# Nanobody substitutions at a helical surface of a DUF4760 protein

The target is a DUF4760 domain-containing protein from Sphingorhabdus lutea, and the sequence shown may represent one domain of it. The binding site lies mostly on helices, with a few adjoining loops, and mixes nonpolar side chains with charged and polar ones.

Target sequence: MAFVTIYSNRKMAKRRGTLDLIMHIESDGDLIAARKEFIKLKKGEFNSAKWGKEDEKDSEEANNIRTTLNVNELVAVSIKEGVIDEMVFRRWFNGAYIDDYQTMTGYLNEVRNYKNNPKIFCEFEALAKKWQDDKDWDGKPNWMTRKWKAICNIFAA

The binder is a nanobody (VHH) of 119 residues.

Starting sequence: QVQLVESGGGLVQPGGSLRLSCAASGFPIFYFEMYWVRQAPGKGPEWLSHMAAVSGTTKYTDSVKGRFTISRDNAKNTLYLQMNSLKPDDTAVYYCVAKEFRYSEKYYWGQGTQVTVSS

Modelled complex:
């Protein structure tokens, strides 16, 4: 009984933390604006390596990329620290998260090079690769998500 | 509107204790790098303590280690500095500082609260 109660409390805390993070990133006007510009930037003839170069570091395009990828890094760290639920977040954002990584490898290489720091955005990269390489992912909710859906309807609101 | 407001400073005798508070609004402190910084008259700023975003891992400069404790209350969105065994050398203006996560270079400073340790 006590073990089940402790497990349930931790699971509910993760779902609360997941909602809190999503609410933060979805209500921040600067983050929203950066993401919109990031998406527009990818629609044209796009070379992400250009925007990772030192002479572009202060450009609006580089700032929007950095802001967008910084959110992805925060998500990865939050998952690693057990603060948010990876499965819940992945169900909503799997495709976009992987696509961000795939399109930004050139940017990552250039920024890491001129800053001489191979760890820049490394948590984002690690999580994106994990999701990309997971051949068993089918988008279906895990068995425990259905049990918690009625309790966690606040997430859908 | 990012805002940080420090409180809890004042006059205290050597050996005494104070708890500083930093009420934050406009952002959730849990996802920010949080610091306490002090500046004594005629000296440069001294970065005393750090609480890491998310993990909450803490670090302290040697001058306050063992005497000061940084903590956060996410429900109140408030950062604290518990200061024990205060010395005259701790007399300074104390600032709460928030830095955006990792690869942003944005810093936000409170206006500071005066702590005076004197007989």

All structures and binding effects described here are computed, and none has been measured. Residues are numbered sequentially along each chain, without an antibody numbering scheme. Each candidate is compared with the parent sequence, meaning the best design up to that point, and substitutions always refer to the binder.

In the starting model, the binder's CDR1 rests on target L21, H24, L74 and V83, and CDR2 meets target V77, E81 and V83. CDR3 lies along the target helix bearing R66, N70 and E73 and reaches the loop around F121.

## CDR contacts with the helices and the F121 loop

The first candidate is S55K+Y103W. Binder S55, in CDR2, rests against target E81. Y103, in CDR3, contacts target R66, N70, E73, I120 and F121, hydrogen bonds to N70 through its own backbone, and also bonds to the backbone of K119 and F121. The candidate ranks lower than the parent sequence.

K55 touches E81 without forming a salt bridge. W103 stays near the target loop and hydrogen bonds to E73, but the R66 contact and the bonds to the loop backbone disappear, as does a salt bridge between binder K106 and target D30. The larger indole may fit this niche less well than a phenol, although the effects of the two substitutions cannot be separated.

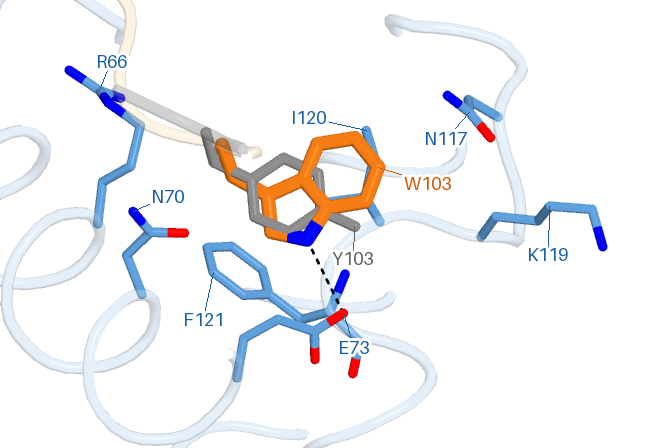
Y103W is shown near target R66, N70, E73, I120 and F121, with the old side chain in gray, the new one in orange and target residues in blue. Dashes in these pictures mark polar contacts in a single prediction; only those that persist from model to model count as bonds in the text.

Y31H alters a CDR1 tyrosine that lies against target L21 and L74. Computed binding goes down sharply. H31 touches the same leucines, so the contacts alone do not explain the drop. A plausible reason is that the smaller, more polar imidazole is costly to bury against aliphatic side chains.

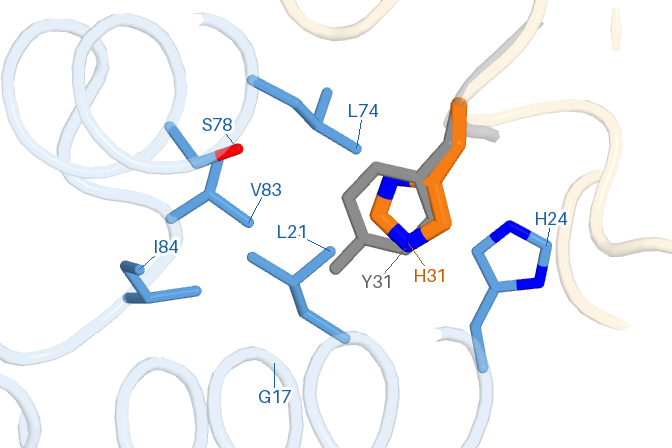
Y31H is shown with target L21, L74, V83 and I84.

Y31H+R102Y combines that histidine with a tyrosine in CDR3, where R102 contacts target E73 and forms a salt bridge with it. The pair is computed to be strongly unfavorable, and the model finds no reliable binding arrangement. Since Y31H is damaging by itself, little can be concluded about Y102.

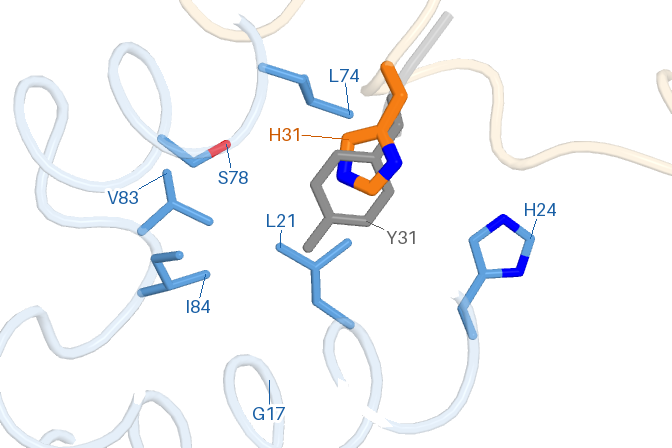
Y31H is shown among target G17, L21, H24 and L74.

In F30Y+Y103F, a hydroxyl is added to the CDR1 ring that touches target V83 and removed from the CDR3 ring that bonds to the backbone of target K119 and F121. This candidate ranks far lower, and its position on the target is uncertain. Losing the hydrogen bonds to the loop could be responsible, as could placing a polar group near V83.

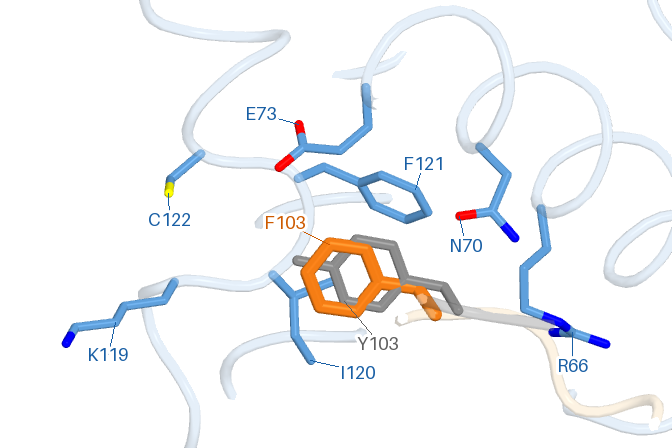
Y103F is shown with target N70, E73, K119, I120 and F121.

## The E73 helix and neighboring nonpolar surface

R102G removes the binder side chain that pairs with target E73. Computed binding is essentially unchanged, and the parent sequence is retained.

G102 only grazes target N70. Binder F101 loses its backbone hydrogen bond to N70, while Y103 loses its packing against N70 and E73 but gains a backbone bond to R66. The salt bridge is apparently dispensable in this background, perhaps because it contributes little or because glycine lets the loop adjust and compensate.

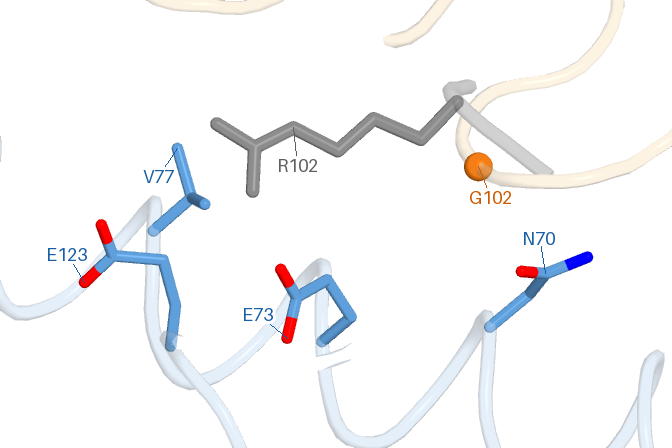
R102G is shown beside target N70 and E73.

Y31F+E105Y takes the hydroxyl off the ring lying on target L21 and L74 and replaces a CDR3 glutamate that has no persistent target contact. The candidate ranks higher and becomes the parent sequence.

F31 keeps the leucine contacts and also reaches target D20, whereas Y105 makes no stable contact in this model. Binder Y103 gains a backbone bond to R66 and gives up its bond to K119. The packing of S55 on E81 and of R102 on E73 is lost, though the R102 salt bridge remains. A fully nonpolar ring plausibly suits the leucines, and removing a negative charge may help near an acidic surface, but neither substitution is tested alone.

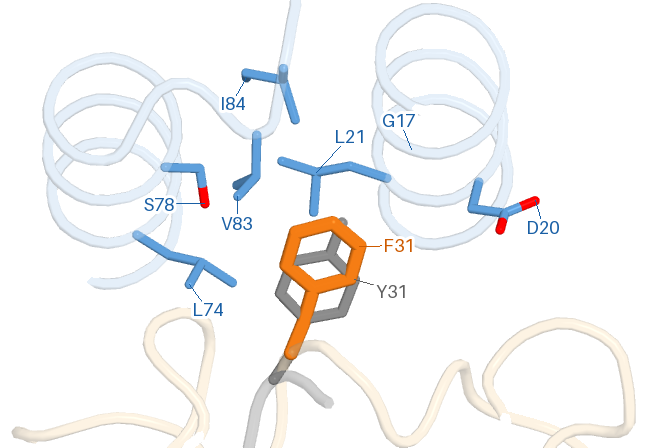
Y31F is shown with target D20, L21, L74, V83 and I84.

R102H+Y103F changes adjacent CDR3 residues: the arginine paired with target E73 and the tyrosine bonded to the backbone of target F121. Computed binding falls steeply, with no dependable placement of the nanobody. Histidine is shorter than arginine and mostly uncharged, and phenylalanine has no hydroxyl to donate a hydrogen bond, so both polar interactions are probably compromised.

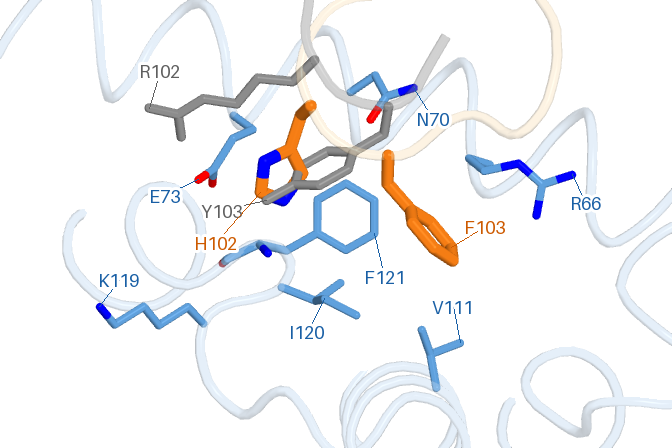
R102H+Y103F is shown near target R66, N70, E73, I120 and F121.

F31V+V54L shrinks the CDR1 residue on target D20, L21 and L74 and enlarges the CDR2 residue on target V77 and E81. The candidate ranks about level with the parent sequence and is not carried forward.

V31 touches only L74, while L54 spreads over L74, V77, S78 and V83. CDR1 also shifts, with P28 meeting target D20, F30 meeting G17 and D20, and F32 leaving H24. The longer leucine may make up for packing lost with the ring, which suggests that nonpolar bulk can be shared between these loops.

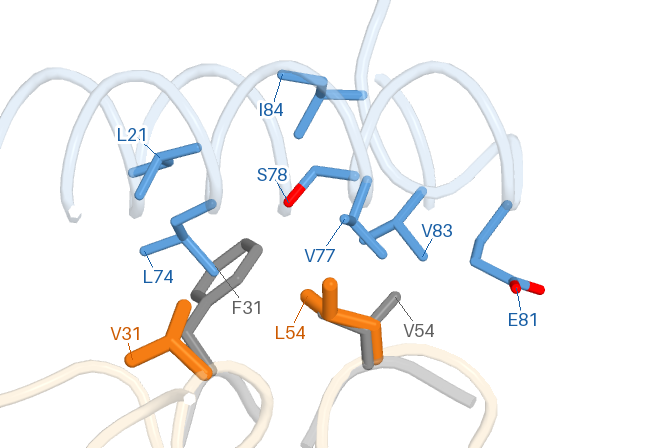
F31V+V54L is shown against target L21, L74, V77, S78 and V83.

R102T puts a short, branched residue in place of the arginine that bridges to target E73. It is computed to be highly unfavorable, and no well-defined complex emerges. Loss of charge is an incomplete explanation, given that glycine is tolerated in the earlier parent. Threonine may restrict the loop backbone in a way that glycine and arginine do not, or the salt bridge may matter more in this parent.

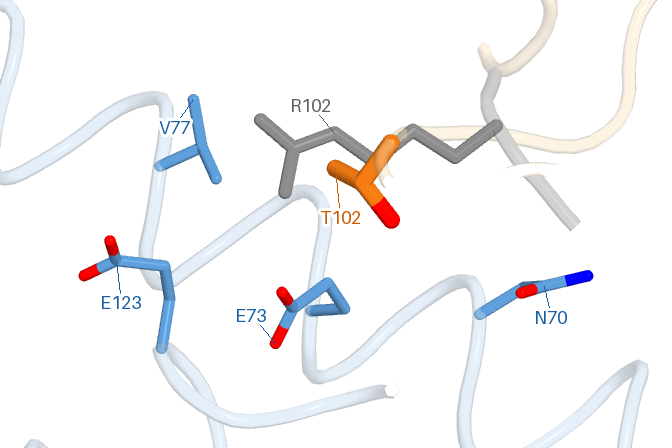
R102T is shown with target N70, E73 and V77.

F101I replaces a CDR3 ring that lies across target E73, L74 and V77, at a position whose backbone hydrogen bonds to N70. The candidate ranks far below the parent sequence and cannot be placed reliably. Isoleucine is also hydrophobic, so the likely problem is shape: it is shorter, branches close to the backbone and lacks a flat face.

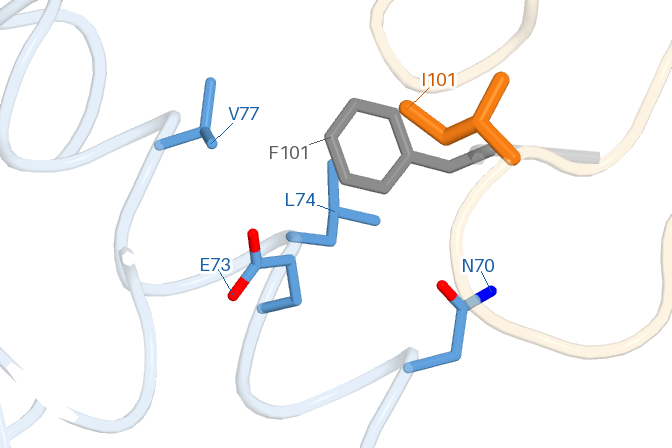
F101I, laid onto the pose of the parent sequence, is shown with target N70, E73, L74 and V77.

V54I+R102F lengthens the valine on target V77 and E81 and exchanges the partner of target E73 for an aromatic ring. Computed binding drops markedly, and the binding mode is left unresolved. A bulky nonpolar group beside the E73 carboxylate is a reasonable suspect, but an effect of I54 cannot be excluded.

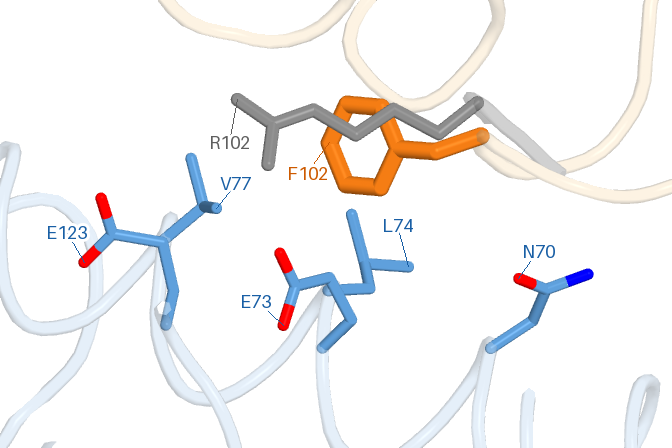
R102F is shown near target N70, E73, V77 and E123.

## The D28 and D30 edge and the CDR3 aromatics

A52S+E100R changes one residue in CDR2 and one in CDR3, neither of which has a lasting contact with the target. Computed binding goes up, and both substitutions enter the parent sequence.

R100 forms salt bridges with target D28 and D30 and lies against L31, while S52 still makes no regular contact. Reversing the charge beside these aspartates probably turns repulsion into attraction. The contacts point to R100, although an indirect contribution from S52 remains possible.

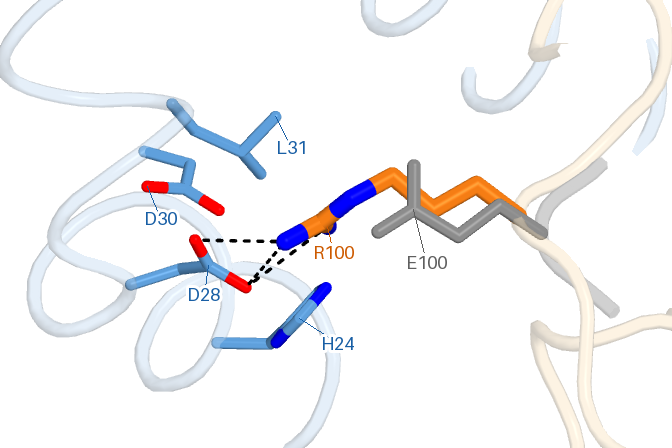
E100R is shown with target H24, D28, D30 and L31.

F30Y+Y103G adds a hydroxyl to the ring on target V83 and deletes the side chain that spans target R66, N70, E73, I120 and F121. The result is computed to be very unfavorable, with no convincing bound arrangement. Glycine would leave the tyrosine's niche empty and loosen CDR3. As in the earlier pairing, the separate effect of F30Y is unknown.

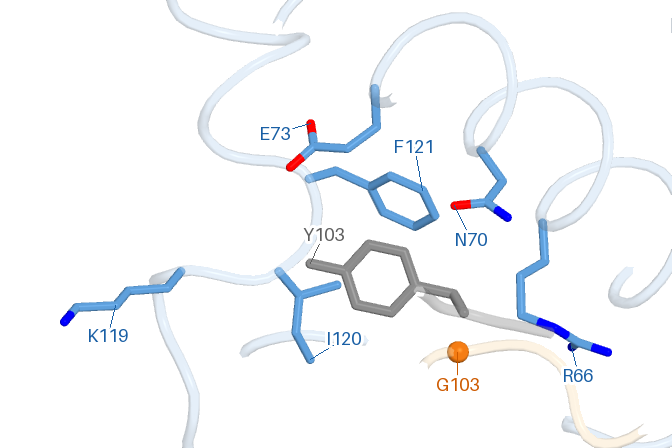
Y103G, laid onto the pose of the parent sequence, is shown with target R66, N70, E73, I120 and F121.

P28I+Y103F replaces the CDR1 proline on target H24 along with the tyrosine bonded to the backbone of target F121. This candidate ranks much lower.

I28 contacts target D20 instead, and binder F31 picks up H24. F103 still lies against R66, N70, I120 and F121, but it loses the E73 contact and the hydrogen bond to F121. Every candidate containing Y103F ranks far lower, which suggests a role for the hydroxyl. Each also carries another substitution, however, and here the loss of proline may alter the shape of CDR1.

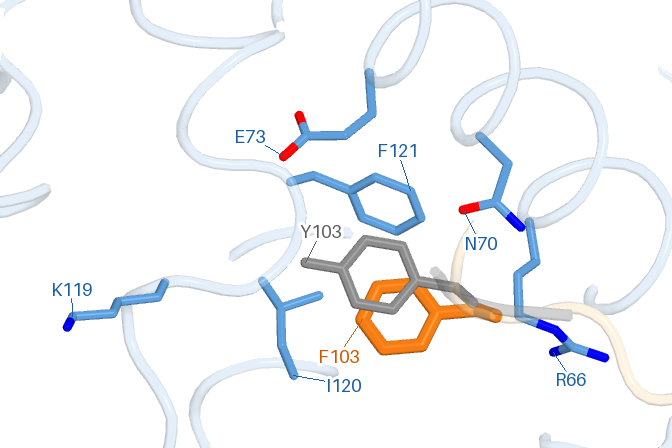
Y103F is shown among target R66, N70, I120 and F121.

R100Y+F101V replaces the arginine on target D28, D30 and L31 and the ring on target E73, L74 and V77. Computed binding goes down substantially, and the model does not settle on a position for the binder. Tyrosine cannot supply the positive charge, and valine probably covers the helix poorly, as inferred for isoleucine.

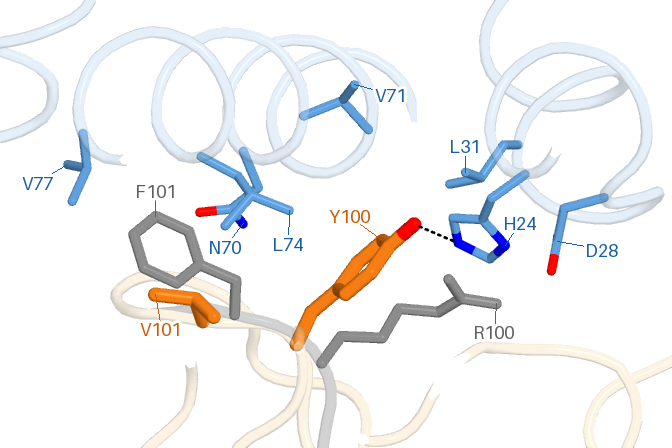
R100Y+F101V is shown with target D28, L31, N70, L74 and V77.

R100Y+Y105F pairs the same replacement of the arginine at target D28 and D30 with removal of the hydroxyl from Y105, which touches target R66 in the current parent. The combination is computed to be strongly unfavorable.

Y100 lies against target H24, L31 and L74, and F105 keeps the R66 contact. The clearest change is the loss of the salt bridges, for which the added packing seems a poor exchange, although Y105F may also contribute.

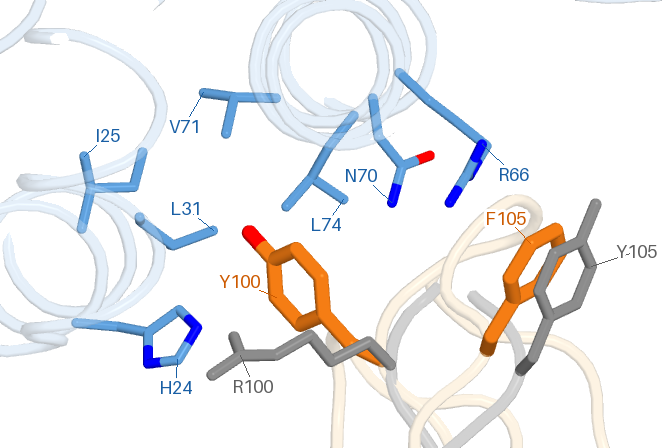
R100Y+Y105F is shown near target H24, L31, R66 and L74.

F101I is now tested in the parent containing S52 and R100, where F101 still covers target E73, L74 and V77 and bonds through its backbone to N70. It ranks far lower here as well.

I101 retains L74 and V77 but loses the E73 contact and the hydrogen bond to N70. Added packing of binder V54 on V77 and R102 on E73 does not compensate. This supports the inference that phenylalanine both covers the helix and helps position the CDR3 backbone.

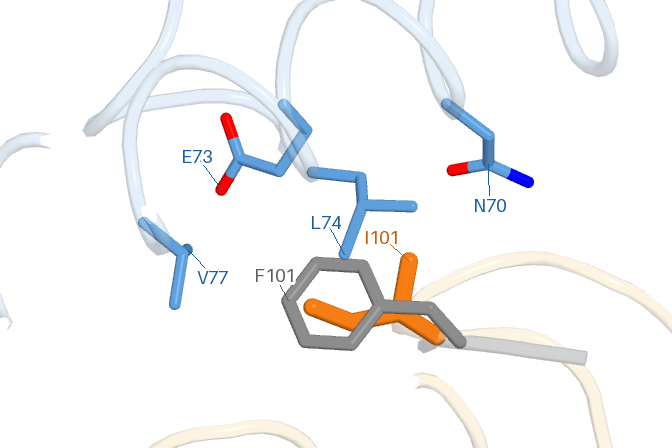
F101I is shown against target N70, E73, L74 and V77.

## CDR1 beside V83

F30L exchanges the ring touching target V83 for a smaller aliphatic side chain. The substitution is computed to be favorable and is kept.

L30 preserves the V83 contact. Binder F31 now reaches target I84 and V54 gains packing on V77, while R100 loses its contact with L31. Leucine may give the neighboring residues room to settle more closely onto the nonpolar surface.

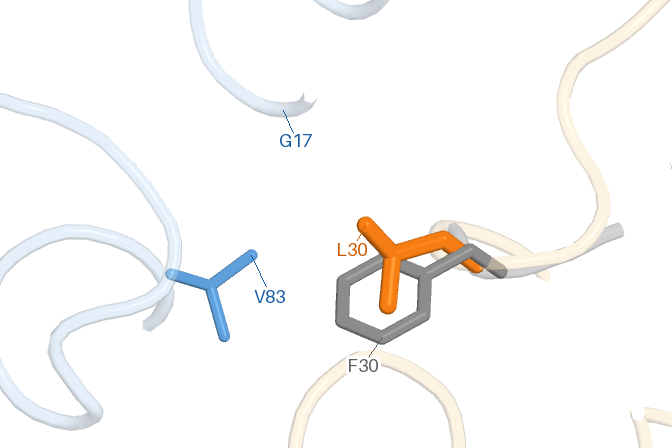
F30L is shown with target G17 and V83.

## The interface as a whole

The best design carries F30L+Y31F+A52S+E100R+E105Y. It ranks far higher than the starting sequence, and its interface is predicted with confidence.

Final sequence: QVQLVESGGGLVQPGGSLRLSCAASGFPILFFEMYWVRQAPGKGPEWLSHMSAVSGTTKYTDSVKGRFTISRDNAKNTLYLQMNSLKPDDTAVYYCVAKRFRYSYKYYWGQGTQVTVSS

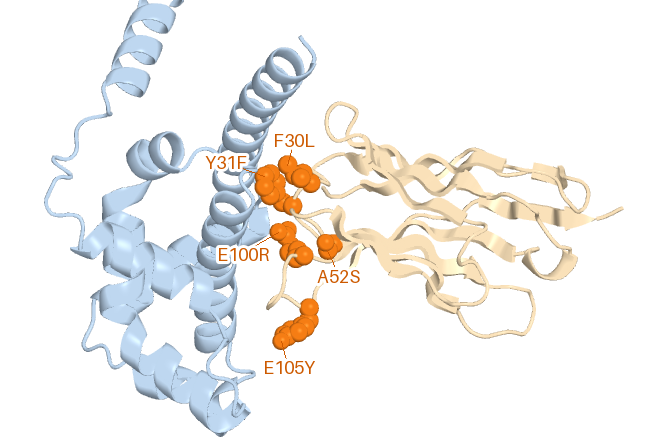
The final complex is shown with the target in pale blue, the binder in pale orange and the side chains that differ from the start as orange spheres.

The predictions favor nonpolar binder residues over the target surface formed by L21, L74, V77, V83 and I84. Leucine is preferred to phenylalanine at binder position 30, phenylalanine fits at 31, and valine serves at 54, with P28 and F32 resting on target H24. Histidine at 31 is best avoided, while valine there is tolerated in combination with L54.

In CDR3, the predictions favor phenylalanine at 101, where isoleucine is unfavorable and valine appears no more promising. They also favor keeping tyrosine at 103, where it combines packing with a hydrogen bond to the backbone of target F121, although no replacement is tested alone.

At the target's acidic residues, the models favor positive charge, with binder R100 facing D28 and D30, K106 facing D30 and R102 facing E73. Position 102 accepts glycine in the starting background, but threonine is unfavorable in a later parent, and every candidate with a ring at 102 or tyrosine at 100 ranks far lower. S52 and Y105 are retained without evidence of an individual benefit.